# Nanobody mutations at the surface of an IS200-like transposase domain

An arginine in a loop, next to a tyrosine and a lysine, marks this site on the target, a bacterial transposase IS200-like domain-containing protein. The site also includes strands bearing small and hydrophobic side chains, acidic residues and part of a helix. The binder is a nanobody (VHH). All structures and binding effects described here are computed, not measured.

Target sequence: MLACLILGVKCLKSHYHCVYKLTYHLVLVTKYRRECFTDDMLNRLEEIVRKSCEDWEIELLEFNGEADHVHLLLDMHPNIMPSKFINNLKTVTSRLLRKEYADHLQKFYWKPVLWTRAYCLLTTGGATIETIRQYIQNQDRPS

Starting nanobody: EVQLVESGGGVVQPGGSLRLSCVASRIIYILAMVAWYRQTPGNQRDWLATIALDGAKEYADSVKGRFTVSRDNAKNTVYLQMNSLRPEDTALYYCRDFVLNYWGQGTLVTVSS

The two are predicted to dock like this:
């Protein structure tokens, strides 16, 4: 309810056909800041993240990363609890990467971990809202 | 463009304390997830501590028990309290923001008699 003002997205209510999404910038960071991701691992991680987003009906707008962290730009409906999605995402990505890259990851971790507990989740309200507004304003007007 | 600004570095005797601060150059830029690093000449930057917006913290083993990361959300400032300083803590100290991957210019800490 009041979270809509903080998220920078105008909340639109409708009984039948008003759909809105909230845009988030998510940062996930490796446990102990280990620089463990290779380019191949990041490509595979993007595949896993994209599949997870599809399963949750979340739109993955961007994915990028470095050796010790990743950035996601996500559109999700306000009915989705971001913490539930993120916890699931961390579990699935950790399990699959540790399985598929076990020989590599054992150099960095002696326990079954990948991500630090903390994550950063921010709304992209102002810039995202203005981008949408500019798109609407810039449509071909009759002269 | 946002720049991070560290402050609080200086010269201190062994066993002493310093508190470093990290702020963003633009007041509207929220420091949501910040890490502290240090670097000596000829070496890679060493990660020291990380703090998230909700106060969750993580430390490198080398500084656990001596260094404390904290934040004051009202001031949008992240701190590194360094206690029981040793000559080997002499380094250039940086803060790094993970939201847009900004770094500061660093603040020098010298621990010597």
């Amino acid at each position: 309810m009041l979270a809509c003002l903080i998220l920078g997205v105008k909340c639109l209510k409708s009984h039948y056909h008003c759909v809105y999404k909230l845009t988030y910038h998510l940062v996930l960071v490796t446990k102990y800041r280990r620089e463990c991701f290779t380019d191949d691992m990041l490509n595979r991680l993007e595949e896993i993240v994209r599949k997870s987003c599809e399963d949750w009906e979340i739109e993955l707008l961007e994915f990028n990363g470095e050796a010790d962290h990743v950035h996601l730009l996500l559109d999700m409906h306000p009915n989705i609890m971001p913490s539930k999605f993120i916890n699931n995402l961390k579990t699935v990505t950790s399990r699959l990467l540790r399985k598929e890259y076990a020989d590599h990851l054992q150099k960095f971790y002696w326990k079954p971990v990948l991500w630090t507990r903390a994550y950063c989740l921010l709304t992209t309200g102002g810039a995202t809202i203005e981008t949408i507004r500019q798109y609407i304003q810039n449509q071909d007007r009759p002269s | 463009e946002v720049q991070l600004v560290e402050s609080g570095g200086g010269v201190v005797q062994p066993g002493g304390s310093l508190r470093l601060s990290c702020v963003a150059s633009r007041i509207i830029y929220i420091l949501a997830m910040v890490a502290w690093y240090r670097q000596t000449p000829g070496n890679q930057r060493d990660w020291l501590a990380t703090i998230a917006l909700d106060g969750a913290k993580e430390y490198a083993d080398s500084v656990k028990g001596r260094f404390t990361v904290s934040r004051d959300n009202a001031k949008n400032t992240v701190y590194l309290q360094m206690n029981s300083l040793r000559p080997e803590d002499t380094a250039l100290y940086y803060c790094r923001d993970f939201v847009l991957n900004y770094w500061g210019q660093g603040t020098l800490v010298t621990v010597s008699s």

Numbering runs sequentially along each chain and follows no antibody scheme. Each design is made from, and compared with, the best one so far, called the incumbent.

## CDR contacts with the target's loops, strands and helix

The first design has aspartate in place of Thr50 in CDR2 and phenylalanine in place of Leu100 in CDR3. The old residues only graze target Arg33 and His25, respectively. For this pair, predicted binding is higher, and the design becomes the incumbent. Asp50 forms a salt bridge with target Arg33, while Phe100 lies against target Ile132 and Tyr135 and makes a backbone hydrogen bond to the latter. Charge pairing and hydrophobic burial may both contribute.

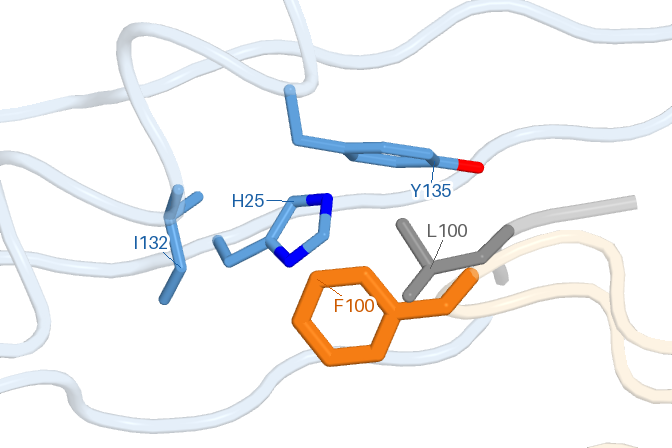
Phenylalanine (orange) in place of Leu100 (gray), with target His25, Ile132 and Tyr135 in blue. Throughout, dashed lines are the polar contacts of just the one model drawn; the text counts only contacts that most of the models share.

The next design puts aspartate in place of both Ala32 (CDR1) and Tyr59 (CDR2), and glutamate in place of Phe98 (CDR3). Ala32 rests on target Leu122, Tyr59 brushes target Tyr32, and Phe98 contacts target Val29, Arg33 and His69. Modelled binding, given these mutations, drops sharply, and the incumbent stays. No reliable pose emerges, possibly because carboxylates are costly to bury against the target's valine and leucine.

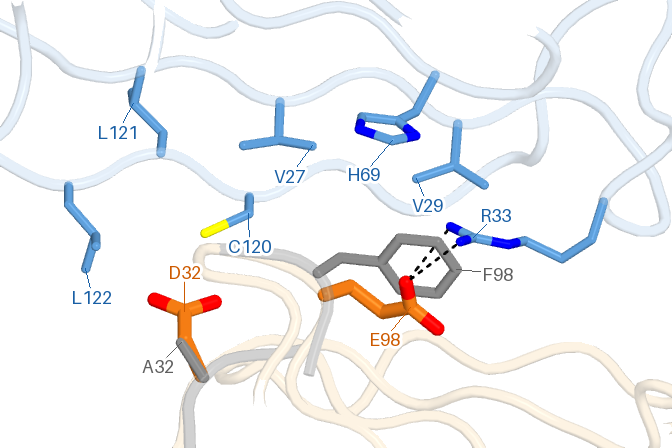
Glutamate in place of Phe98 and aspartate in place of Ala32, with target Val29, Arg33, His69 and Leu122.

Glycine in place of Glu58 alters a CDR2 residue that lies along target Lys31, pairs with its charge and hydrogen-bonds to target Thr116. If the binder takes on this mutation, its engagement is predicted to be impaired, so glutamate is retained. Gly58 makes no lasting contact, which suggests that the lost polar interactions matter.

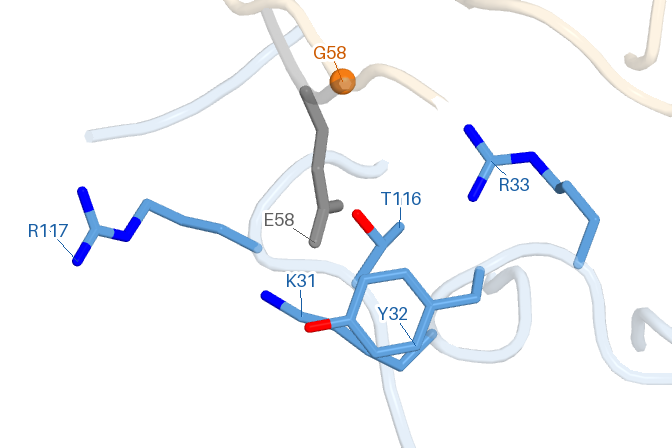
Glycine in place of Glu58, with target Lys31, Arg33 and Thr116.

Another design combines arginine in place of Glu58, the partner of target Lys31 and Thr116, with proline in place of Phe100, which sits on the target helix. The computed verdict is a large impairment, and neither is kept. The complex cannot be modelled with confidence. Arginine may be repelled by the basic loop, and proline lacks both the aromatic ring and a backbone NH, but their effects cannot be separated.

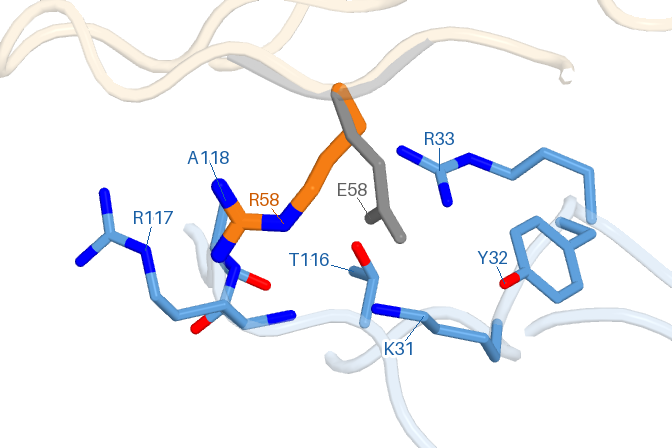
Arginine in place of Glu58, laid onto the earlier design's pose, with target Lys31, Arg33 and Thr116.

Tyrosine in place of Ala56 enlarges a CDR2 residue that just reaches target Ala118. For this mutation, predicted binding is higher, and it is carried forward. The ring settles against target Arg117 and Ala118, probably covering surface that a methyl group leaves open.

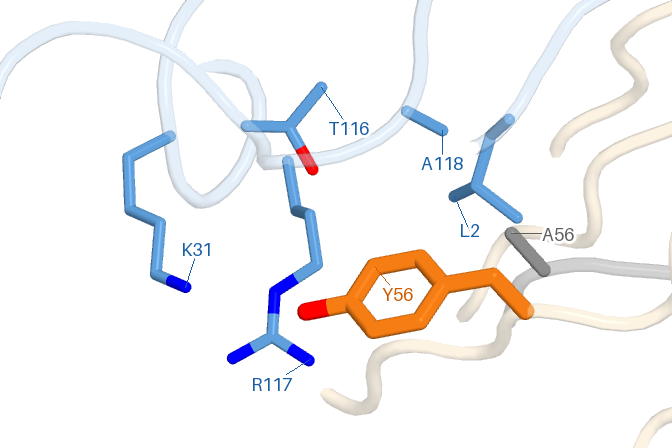
Tyrosine in place of Ala56, with target Arg117 and Ala118.

## Positions in and around the binding face

Tyrosine in place of Ala32 changes a CDR1 residue now in faint contact with target Cys120. Computed binding stays about level, and the incumbent is unchanged. The tyrosine lies against target Cys120 and Leu122, so added contact does not by itself ensure a gain.

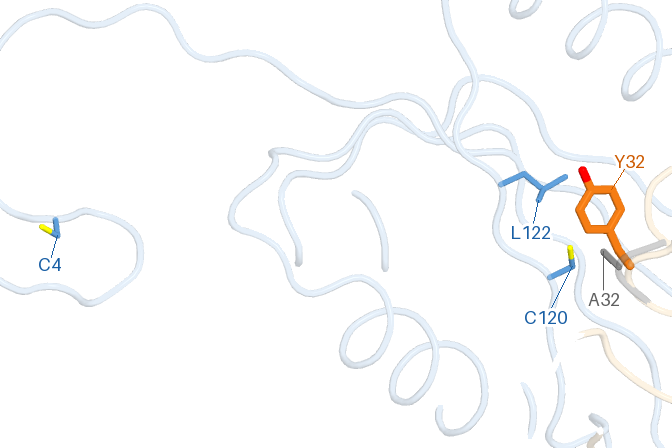
Tyrosine in place of Ala32, with target Cys4, Cys120 and Leu122.

Phenylalanine in place of Tyr59 removes a hydroxyl from a CDR2 residue with no persistent target contact. With this mutation, engagement is expected to be roughly preserved, and the incumbent stands. Phe59 also stays clear of the target, which probably explains the indifference.

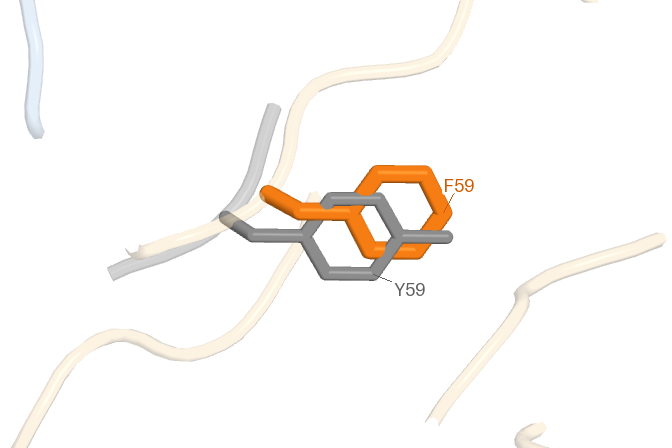
Phenylalanine in place of Tyr59, with no target residue near enough to draw.

Threonine in place of Asp50 comes with tyrosine in place of Phe98. Asp50 holds the salt bridge to target Arg33, and Phe98 touches target Val29, Arg33 and His69. The predicted effect is an impairment, and both are set aside. Each new residue contacts and hydrogen-bonds to target Arg33, and Tyr98 still meets target Val29, but the salt bridge and the His69 contact are gone. Neutral hydrogen bonds may be a poor substitute for the charge pair, though neither mutation is isolated.

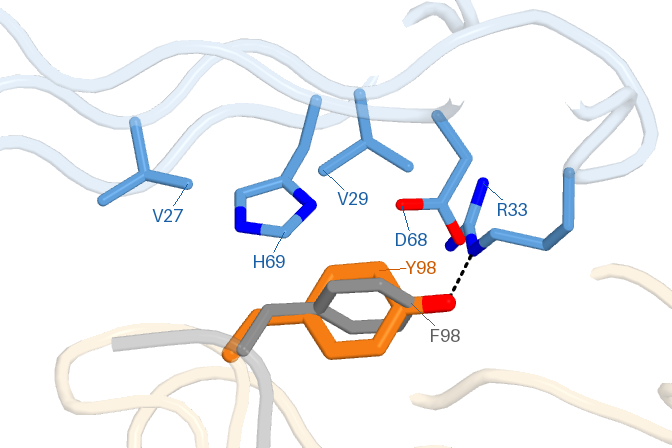
Tyrosine in place of Phe98, with target Val29, Arg33 and His69.

Lysine in place of Asp54 reverses a CDR2 charge that has no regular partner on the target. For this reversal, modelled binding is essentially steady, and aspartate remains. Lys54 finds no partner either, so charge here seems to matter little.

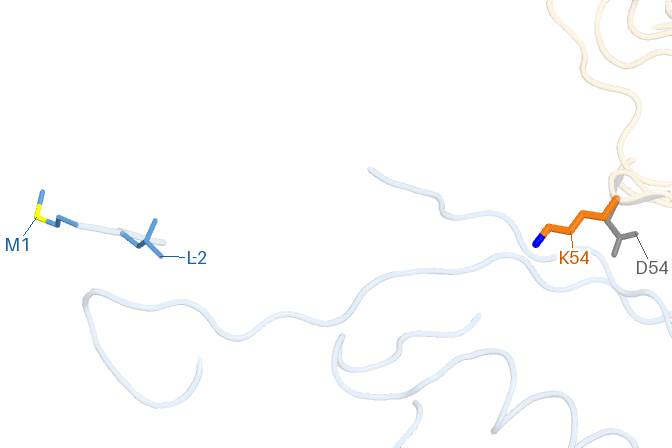
Lysine in place of Asp54, with target Met1 and Leu2.

The next design carries glycine in place of Ile28 and tyrosine in place of Ala32 in CDR1, with leucine in place of Ala52 in CDR2. Ile28 is off the interface, while the alanines skim target Cys120 and Ala118, respectively. Predicted binding rises, and all three enter the incumbent. Binder Tyr32 covers target Cys120 and Leu122, Leu52 presses on target Ala118, and Gly28 makes no stable contact. Meanwhile, binder Met33, Tyr56 and Glu58 lose their packing against target Ala118, Arg117 and Lys31, respectively. Since the tyrosine alone is about neutral, the gain may come from leucine's fuller fit, glycine's effect on the loop, or the combination.

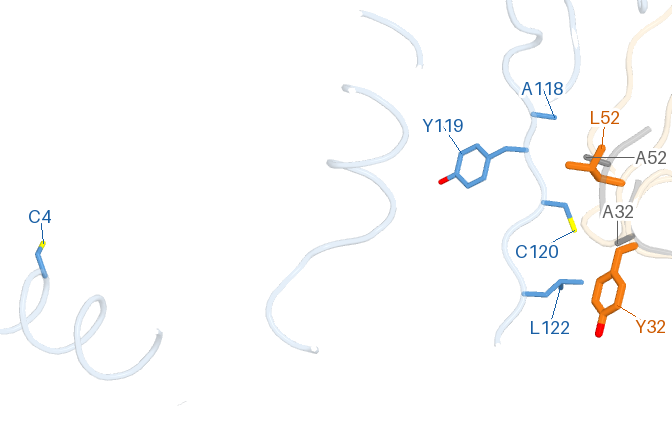
Tyrosine in place of Ala32 and leucine in place of Ala52, with target Ala118, Cys120 and Leu122.

## Salt bridges and the strand surface

Tryptophan in place of Tyr56 is combined with threonine in place of Arg96 and isoleucine in place of Phe98. Tyr56 rests on target Ala118; in CDR3, Arg96 forms a salt bridge with target Asp68, and Phe98 meets target Val29 and Arg33. If the binder takes on this set, its engagement is predicted to be severely impaired, so the incumbent holds. Trp56 keeps the Ala118 contact, but Thr96 has no partner and Ile98 retains only target Arg33. Binder Val99 leaves target Leu122, while framework Tyr37 gains a hydrogen bond to target Arg33. The CDR3 losses are a plausible cause.

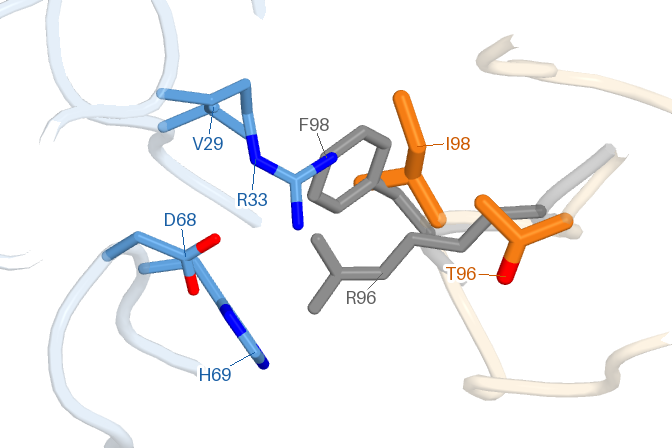
Isoleucine in place of Phe98 and threonine in place of Arg96, with target Val29, Arg33, Asp68 and His69.

Phenylalanine in place of binder Tyr32 and asparagine in place of Asp50 alter the ring on target Cys120 and Leu122 and the charge partner of target Arg33. The computed result is a large impairment, and neither is adopted. No dependable pose is found. Because position 32 accepts either alanine or tyrosine, the lost charge at position 50 is the likelier explanation.

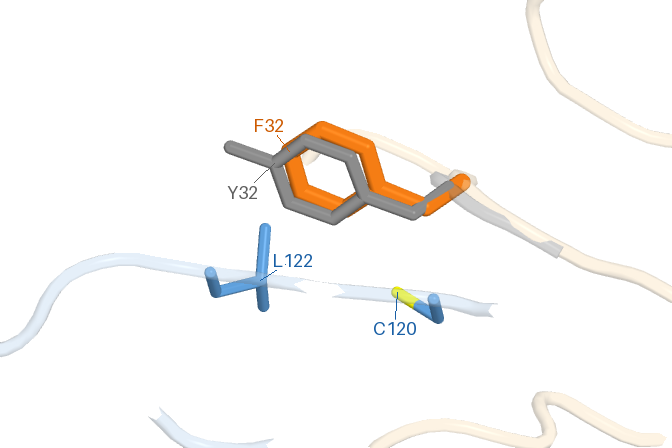
Phenylalanine in place of binder Tyr32, with target Cys120 and Leu122.

The same residues, with the same contacts, next change to aspartate in place of binder Tyr32 and isoleucine in place of Asp50. For this pair, predicted binding is much lower, and the incumbent stays. Asp32 hardly reaches target Cys120 and Leu122, and Ile50 touches target Arg33 without balancing its charge. These losses apparently outweigh new contacts from binder Met33 to target Tyr119 and Cys120.

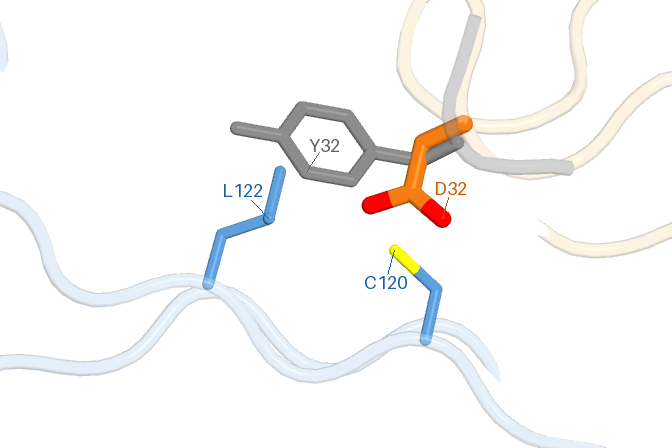
Aspartate in place of binder Tyr32, with target Cys120 and Leu122.

## CDR1 and the helix-facing end of CDR3

Valine in place of Tyr29 and proline in place of Val34 change CDR1 residues that make no sustained target contact. Modelled binding, given these mutations, rises, and both are kept. Neither new residue engages the target, although binder Val99 shifts from target Leu122 to Val27. The contacts do not clearly explain the gain; an altered loop shape is one possibility.

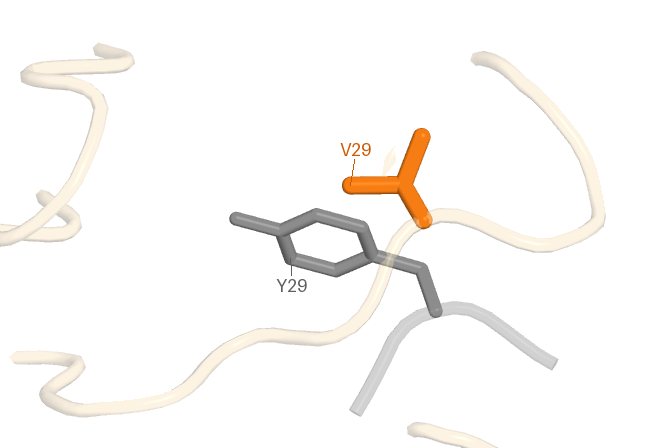
Valine in place of binder Tyr29, with no target residue near enough to draw.

Leucine in place of Phe100 restores the starting residue where the ring meets target Ile132 and Tyr135. With this mutation, engagement is expected to be impaired, and phenylalanine stays. Leu100 keeps the backbone hydrogen bond to target Tyr135 but loses the packing. Binder Glu58, Arg96 and Asn101 gain contacts with target Arg33, Glu66 and Gln139, respectively, without making up the difference. This single reversion suggests that the ring itself suits the helix.

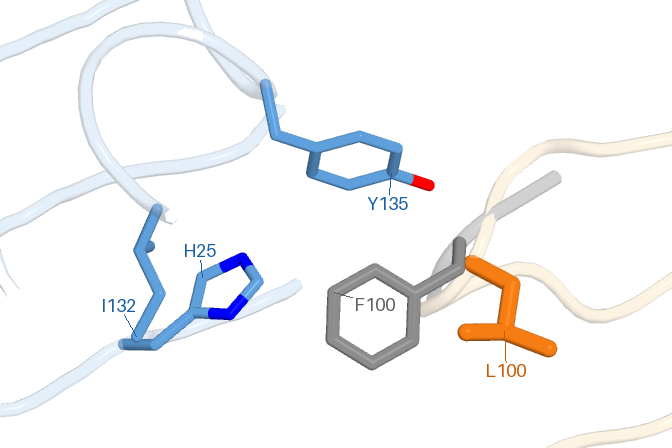
Leucine in place of Phe100, with target His25, Ile132 and Tyr135.

## The whole interface

The best design carries Gly28, Val29, Tyr32, Pro34, Asp50, Leu52, Tyr56 and Phe100. It is predicted to bind far better than the starting nanobody, with a confidently modelled interface.

Final sequence: EVQLVESGGGVVQPGGSLRLSCVASRIGVILYMPAWYRQTPGNQRDWLADILLDGYKEYADSVKGRFTVSRDNAKNTVYLQMNSLRPEDTALYYCRDFVFNYWGQGTLVTVSS

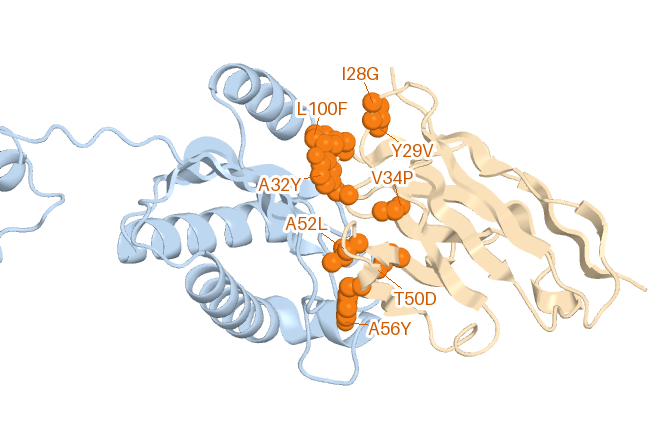
The final complex, with the target in pale blue, the binder in pale orange and side chains that differ from the start as orange spheres.

The predictions favor acidic side chains facing the target's basic loop. Binder Asp50 and Glu58 both end up paired with target Arg33, with framework Trp47 alongside, while binder Arg96 complements target Asp68. They also favor aromatic rings in CDR3: Phe98 against target Val29, Arg33 and His69, and Phe100 against target Ile132 and Tyr135, where binder residues 99 to 101 add backbone hydrogen bonds. Near target Ala118, tyrosine is preferred to alanine at binder position 56, whereas Leu52 and the CDR1 mutations are supported only in combination.

The mutations tried at binder positions 54 and 59 make little computed difference. The predictions disfavor designs that remove the charge at 50, 58 or 96, replace the phenylalanine at 98 or 100, or put aspartate at 32 against the nonpolar strand surface, although only the losses at 58 and 100 are tested alone.